The binder covers a surface of loops and strands on its target, the ferredoxin subunit of a nitrite reductase or a ring-hydroxylating dioxygenase. Aromatic rings, glycines and a proline lie among charged side chains, facing two binder helices and a loop.

Target: METEPRIATLERVPAESTFLFRVRNGDDEVREAILVRAGEDVACWLNYCQHFTHIKLDKGSGAAMRNGELVCENHGAYFEADSGICTYGPCEGATLPELEVTVDDGDVYLTDDAYEFVDTGPIEDDGDLTSTSNVEF

Starting binder: PPPLSEEDRRMFRELYEYYRRRILQMSDKEEAIRFLERMLDAFQDPEVREHAEEMYRELLRIVNQ

Structure prediction before any mutation:
């Protein structure tokens, strides 16, 4: 159908959690990213805790959030949803890596030239990680 | 508590030292307790929760000395 990289409708982005999707960076590596509500807008961050960057904020069912902050439940860090700034924990003052997104007419688009949209959902752990997705339509 | 991986053990040593330094710089005991409660509230992953509770209790002993 359309090949335009629309991430999701705005309705799919939870009010109190995150929407998880995959991107490909300039080194041909697949990474996880999350959408989170920031007031009436949407912010997009790479899905990795800045204290230990292999640890994911959203583990597949939405990141924990408290009072407008994302919480790394493995390492006790809090990140402001709208700025990505670590407000609590050993990485205080660091920021989540941001991806540029645009909300247009109720849809969220990946508008960051450094990344290519892959698909929604988490990276699968099994043998599909080394190839393009075998998505059935 | 169940044994941690080597990486997680290093993480908890680093976290303990960070929180210990922070609470020792606080003159207000109640502020220190609230700081530690925020730490404990973040650790909801069951793989690490029990170890975070042990760290919290140990740091509380320092605050209450």
């Amino acid at each position: 159908m359309e090949t335009e990289p629309r991430i999701a409708t705005l309705e799919r982005v939870p009010a109190e959690s995150t929407f998880l999707f995959r991107v490909r960076n300039g080194d041909d590596e697949v990474r996880e990213a999350i959408l989170v509500r920031a007031g009436e807008d949407v912010a997009c961050w790479l899905n990795y805790c800045q204290h230990f960057t292999h640890i994911k904020l959203d583990k597949g069912s939405g990141a924990a959030m408290r009072n407008g902050e994302l919480v790394c439940e493995n390492h006790g860090a809090y990140f402001e949803a709208d700025s990505g700034i670590c407000t609590y924990g050993p990485c205080e003052g660091a920021t989540l890596p941001e991806l540029e997104v645009t909300v247009d007419d109720g849809d969220v688009y990946l508008t960051d030239d450094a990344y290519e949209f892959v698909d929604t959902g988490p990276i699968e752990d099994d043998g599909d990680l080394t190839s393009t997705s075998n998505v059935e339509f | 508590p169940p044994p941690l991986s080597e990486e997680d053990r290093r993480m908890f040593r680093e976290l303990y030292e960070y929180y210990r330094r922070r609470i020792l710089q606080m003159s207000d005991k109640e502020e220190a307790i609230r700081f530690l409660e925020r730490m404990l509230d973040a650790f909801q992953d069951p793989e690490v929760r029990e170890h975070a509770e042990e760290m919290y209790r140990e740091l509380l002993r320092i605050v209450n000395q």

The structures and binding effects here are a prediction model's presumably sensible guesses, and none has been measured. Each variant mutates the working design, which is the best binder so far.

## Variant 1

Q: Binder loop residue Asp45 touches target Glu73 and Asn74, hydrogen-bonding to both. What does Asp45Val do?

A: Predicted binding is essentially unchanged, and the mutation is not kept. Valine touches both residues without the hydrogen bonds, suggesting that these bonds add little net benefit.

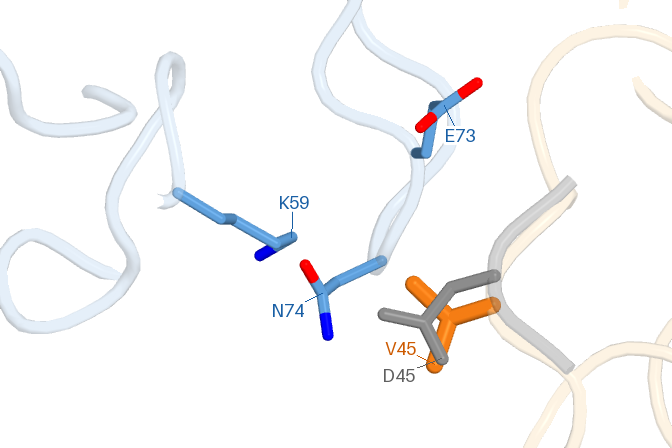
Asp45Val, with the old side chain gray, the new one orange, and target Lys59, Glu73 and Asn74 blue. These views use one predicted model apiece and draw its polar contacts as dashes; some don't hold up in repeat predictions, and the text doesn't count them.

## Variant 2

Q: Met11, in the binder's first helix, rests against target Phe52 and His75. How does Met11Asn fare?

A: It leaves predicted binding about the same, so methionine stays. Asparagine retains only Phe52, and binder Leu15 loses target His51. Reaching Phe52 may be enough here.

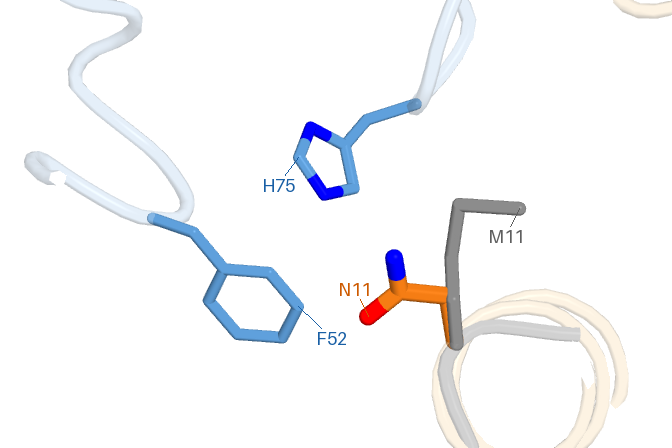
Met11Asn near target Phe52 and His75, with the old binder overlaid on the new pose.

## Variant 3

Q: Binder loop residue Phe43 lies against target Asn74, His75 and Gly76. What follows from Phe43Met?

A: Predicted binding is improved, and Met43 joins the working design. Methionine touches only His75, while binder Asp45 trades its hydrogen bond to Asn74 for a salt bridge with target Lys59. A flexible chain may fit this loop more easily than a rigid ring.

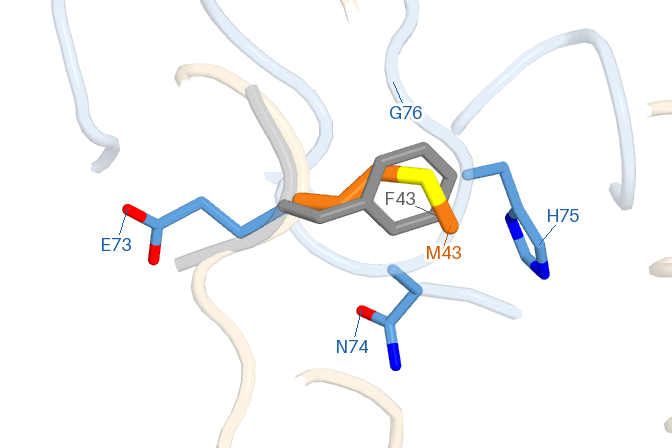
Phe43Met beside target Asn74, His75 and Gly76.

## Variant 4

Q: Ala42, in the binder's second helix, sits against target Gly76 and Tyr78. What happens with Ala42Glu?

A: Predicted binding is sharply reduced, and alanine remains. The binder can no longer be placed reliably, perhaps because this spot cannot accommodate a long, charged side chain.

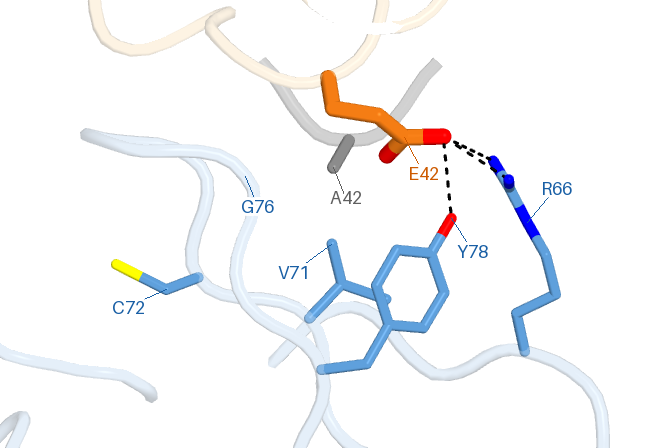
Ala42Glu with target Val71, Gly76 and Tyr78.

## Variant 5

Q: Binder Arg22 forms a salt bridge with target Glu92. Binder Arg38 forms another with target Glu69 and touches Tyr78 and Tyr88. What do Arg22Lys and Arg38Ser do together?

A: The pair reduces predicted binding and is dropped. Lys22 preserves its salt bridge. Ser38 keeps Tyr88 and a backbone hydrogen bond to Tyr78, but loses Glu69 and the packing against Tyr78. That lost packing may matter, though neither mutation is tested alone.

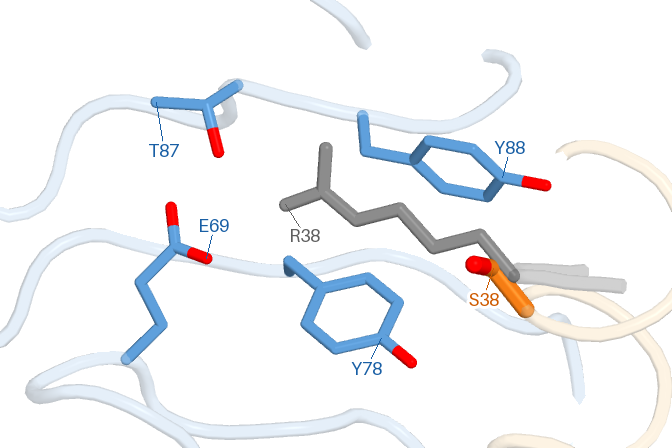
Arg38Ser among target Glu69, Tyr78 and Tyr88.

## Variant 6

Q: Binder Arg38 pairs with target Glu69, and binder Asp45 with target Lys59. How does Arg38Lys with Asp45Ala compare?

A: Predicted binding improves, and both are carried forward. The two salt bridges disappear, but Lys38 still lies against target Tyr78 and Tyr88, and Ala45 keeps the backbone hydrogen bond to target Glu73. Binder Glu47 gains a hydrogen bond to target Asn74. Packing and backbone contacts may outweigh charge pairing at these positions.

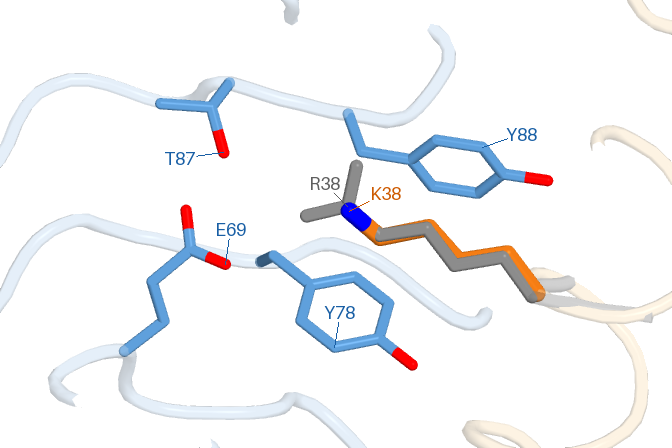
Arg38Lys among target Glu69, Tyr78 and Tyr88.

## Variant 7

Q: Met39, in the binder's second helix, meets target Tyr88 through packing and a backbone hydrogen bond. What does Met39Lys do?

A: A large reduction in predicted binding rules it out. Lysine touches Tyr88, but the hydrogen bond is gone. Putting a charge into a largely nonpolar contact is probably costly.

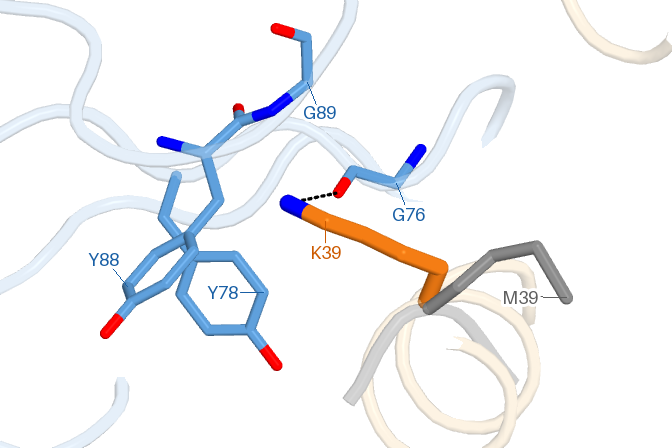
Met39Lys near target Tyr78, Tyr88 and Gly89.

## Variant 8

Q: Binder Phe35 leans on target Tyr88, and binder Val48 on target Asn74. What comes of Phe35His plus Val48Leu?

A: Predicted binding is greatly reduced, and neither is kept. Both new residues retain their contacts, yet binder Met39 loses Tyr88 entirely and binder Ala45 stops packing against target Glu73. Either mutation might shift how the binder sits.

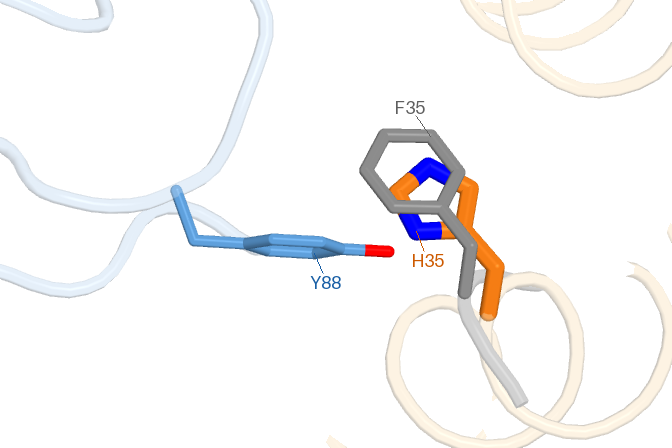
Phe35His beside target Tyr88.

## Variant 9

Q: Asp41, in the binder's second helix, makes a backbone hydrogen bond to target Arg66. How does Asp41Ser fare?

A: Predicted binding is reduced, so aspartate stays. Serine keeps that bond and adds another to Arg66, so the contacts do not explain the loss. A negative charge near the arginine may help.

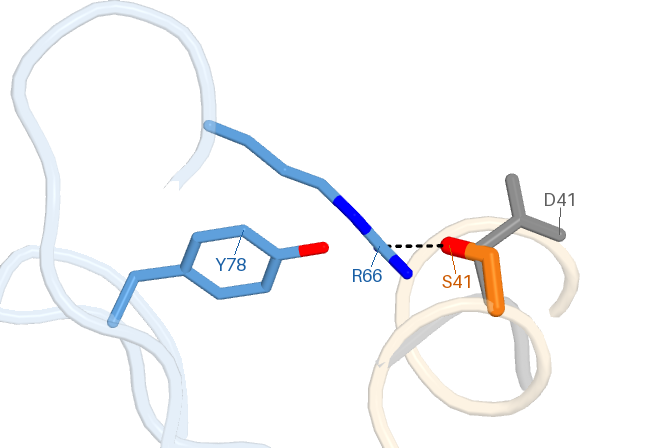
Asp41Ser with target Arg66 and Tyr78.

## Variant 10

Q: Binder Tyr19 touches target Tyr88, while binder Gln44 lies against target Glu73, bonded backbone to backbone. What do Tyr19Trp and Gln44Met do?

A: Together they reduce predicted binding and are discarded. Met44 preserves the Glu73 contacts, but Trp19 finds no steady partner. Binder Phe35 and Met39 lose their hydrogen bonds to Tyr88, and binder Glu7 its packing against target His54. These losses seem to outweigh new contacts from binder Lys38 and Met43 to target Glu69 and Gly76, respectively.

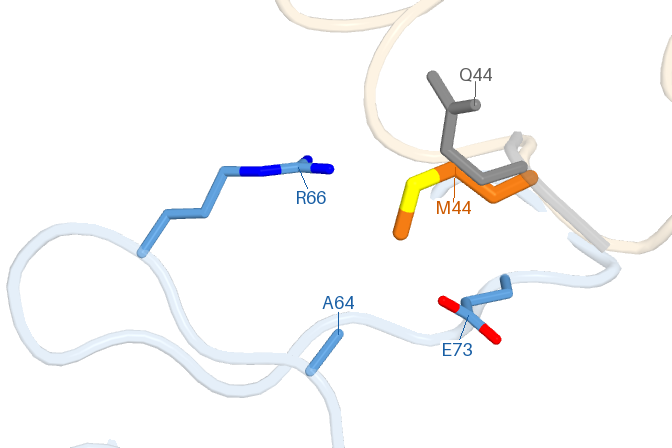
Gln44Met near target Ala64, Arg66 and Glu73.

## Variant 11

Q: Binder Met11 now contacts target Phe52, Asn74 and His75. What happens with Met11Gly?

A: Predicted binding is reduced, and methionine is retained. Glycine only grazes target His51 and Phe52. Unlike asparagine, it has no side chain to offer Phe52, and it may also loosen the helix.

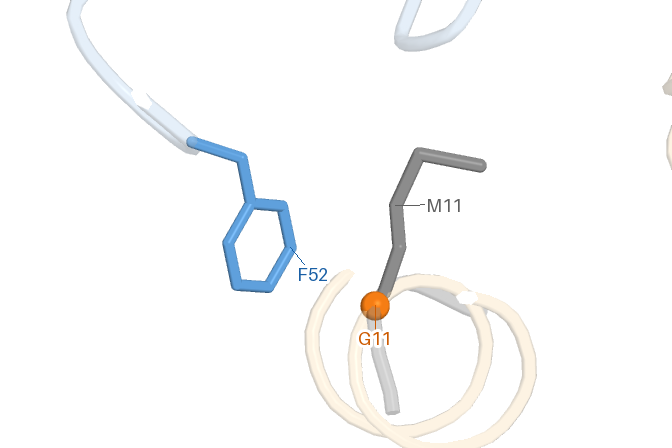
Met11Gly beside target Phe52, with the old binder overlaid on the new pose.

## Variant 12

Q: Binder Glu7 hydrogen-bonds to target His54. Binder Tyr18 covers target Gly89 and Pro90, bonding to the Gly89 backbone. What follows from Glu7Ile with Tyr18Lys?

A: Predicted binding falls steeply, and both are rejected. Ile7 touches target Phe52 and His54 without a hydrogen bond. Lys18 leaves Gly89, touching Pro90 and bonding to its backbone, and binder Tyr19 loses target Tyr88. Removing the ring from this loop is a plausible cause, although Ile7 may contribute.

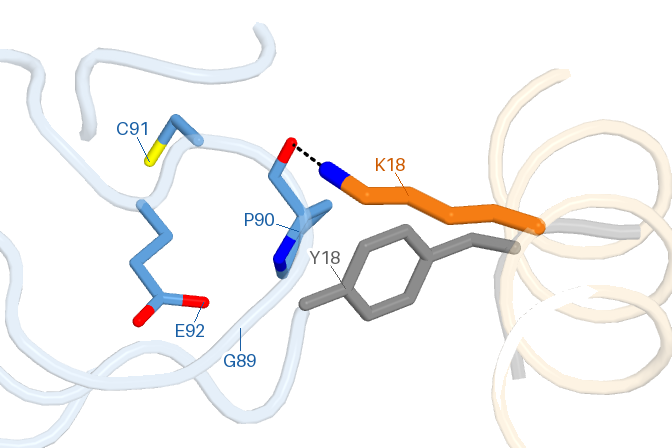
Tyr18Lys by target Gly89, Pro90 and Glu92.

## Variant 13

Q: Binder Ala42 still rests on target Gly76 and Tyr78. What does Ala42Gly do?

A: Predicted binding is about unchanged, and the working design keeps alanine. Glycine exchanges the packing for a backbone hydrogen bond to Tyr78. Small size seems more important than the methyl group itself.

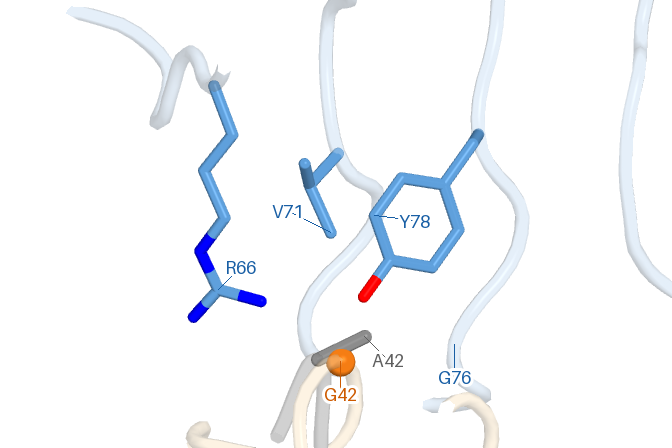
Ala42Gly with target Gly76 and Tyr78.

## Variant 14

Q: Binder Leu15 touches target His75 and Pro90, and binder Ala42 meets target Gly76 and Tyr78. How do Leu15Phe and Ala42Gln fare?

A: They strongly reduce predicted binding and are set aside. No dependable bound arrangement emerges. Glutamine is uncharged, so bulk alone may be a problem at position 42, but Phe15 could also be responsible.

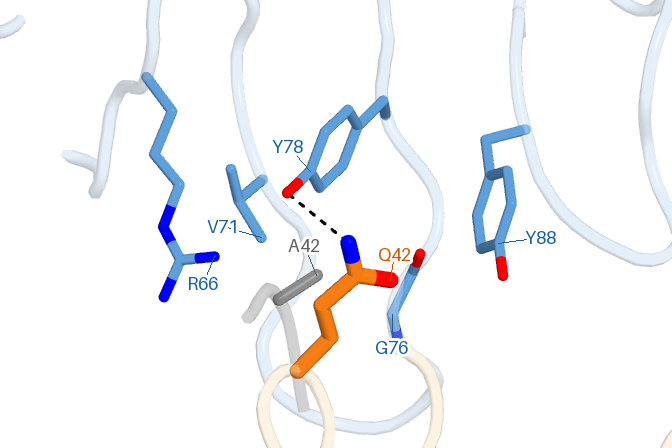
Ala42Gln among target Gly76, Tyr78 and Tyr88.

## Variant 15

Q: Binder Tyr19 contacts target Tyr88, while binder Ala42 faces target Gly76 and Tyr78. What results from Tyr19Asn with Ala42Glu?

A: Predicted binding is much reduced, and neither is adopted. The binder's placement is again uncertain. Ala42Glu did this alone earlier, so it probably suffices, leaving the effect of Asn19 unknown.

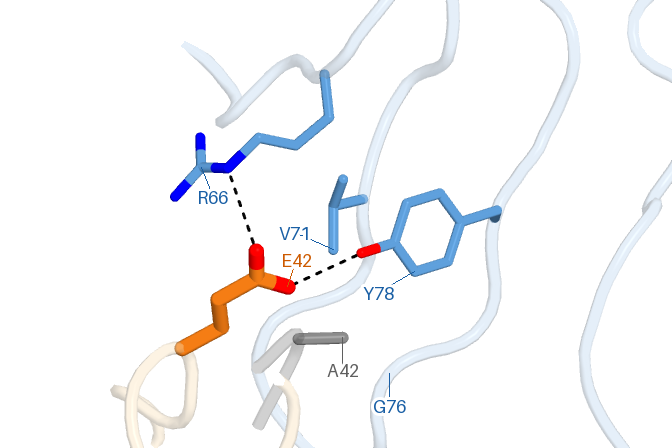
Ala42Glu near target Arg66, Gly76 and Tyr78.

## Variant 16

Q: In the binder's first helix, Glu7 touches and hydrogen-bonds to target His54, while binder Asp8 has no steady target contact. What do Glu7Arg and Asp8Tyr do?

A: The pair improves predicted binding and enters the working design. Arg7 lies against His54 without the hydrogen bond. Tyr8 reaches target Ile55 and hydrogen-bonds to target Asn74. The wider interface may explain the gain, though the two contributions cannot be separated.

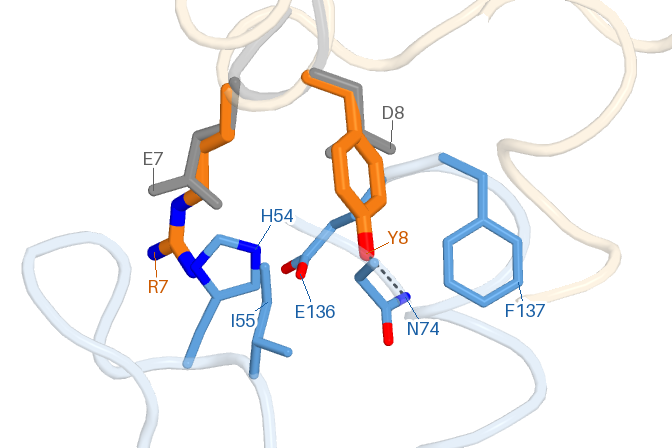
Glu7Arg and Asp8Tyr near target His54, Ile55 and Asn74, with the old binder overlaid on the new pose.

## Variant 17

Q: Binder Tyr19 and Phe35 both press against target Tyr88. What happens with Tyr19Trp and Phe35Lys?

A: Predicted binding is reduced, so the working design stands. Trp19 touches Tyr88, but Lys35 keeps only a backbone hydrogen bond to it, and binder Met39 loses it altogether. Thinner nonpolar cover around this ring is a likely reason.

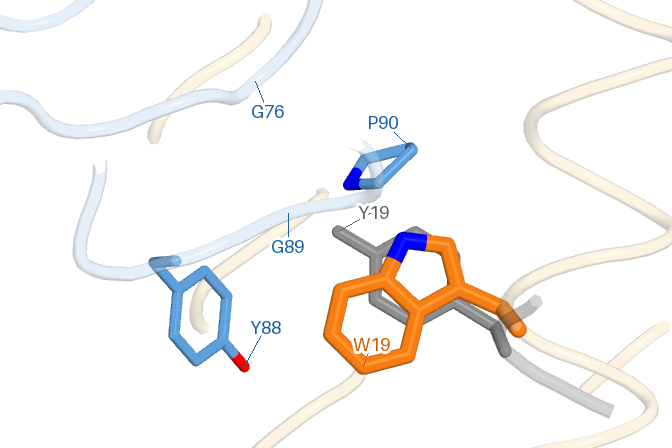
Tyr19Trp beside target Tyr88, Gly89 and Pro90.

## What the target wants

The best design comes from variant 16 and carries Glu7Arg, Asp8Tyr, Arg38Lys, Phe43Met and Asp45Ala. Its predicted binding is greatly improved over the start, and its interface is modelled with confidence.

Final binder: PPPLSERYRRMFRELYEYYRRRILQMSDKEEAIRFLEKMLDAMQAPEVREHAEEMYRELLRIVNQ

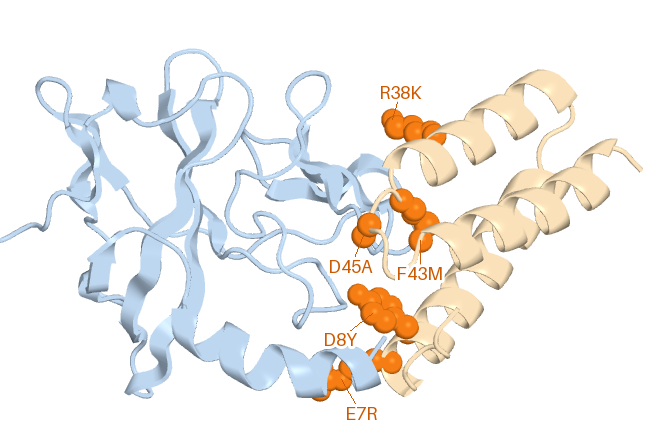
The final complex, with the target pale blue, the binder pale orange and the mutated side chains as orange spheres.

The predictions favor surrounding target Tyr88 with aromatic and nonpolar side chains, here binder Tyr19, Phe35 and Met39. They also favor a long side chain at binder position 38, reaching target Tyr78, and alanine or glycine at 42. Along the first helix, the preferred design places Tyr18 over target Gly89 and Pro90, a side chain at 11 against target Phe52, and the Arg7 and Tyr8 pair by target His54 and Ile55. Elsewhere in the binder, methionine is preferred to phenylalanine at 43, aspartate is preferred to serine at 41, and position 45 needs no charge.

The predictions argue against bulk or charge at binder position 42, lysine at 39 and glycine at 11. Less certainly, because the mutations came in pairs, they disfavor lysine at 18, tryptophan at 19 and polar replacements at 35.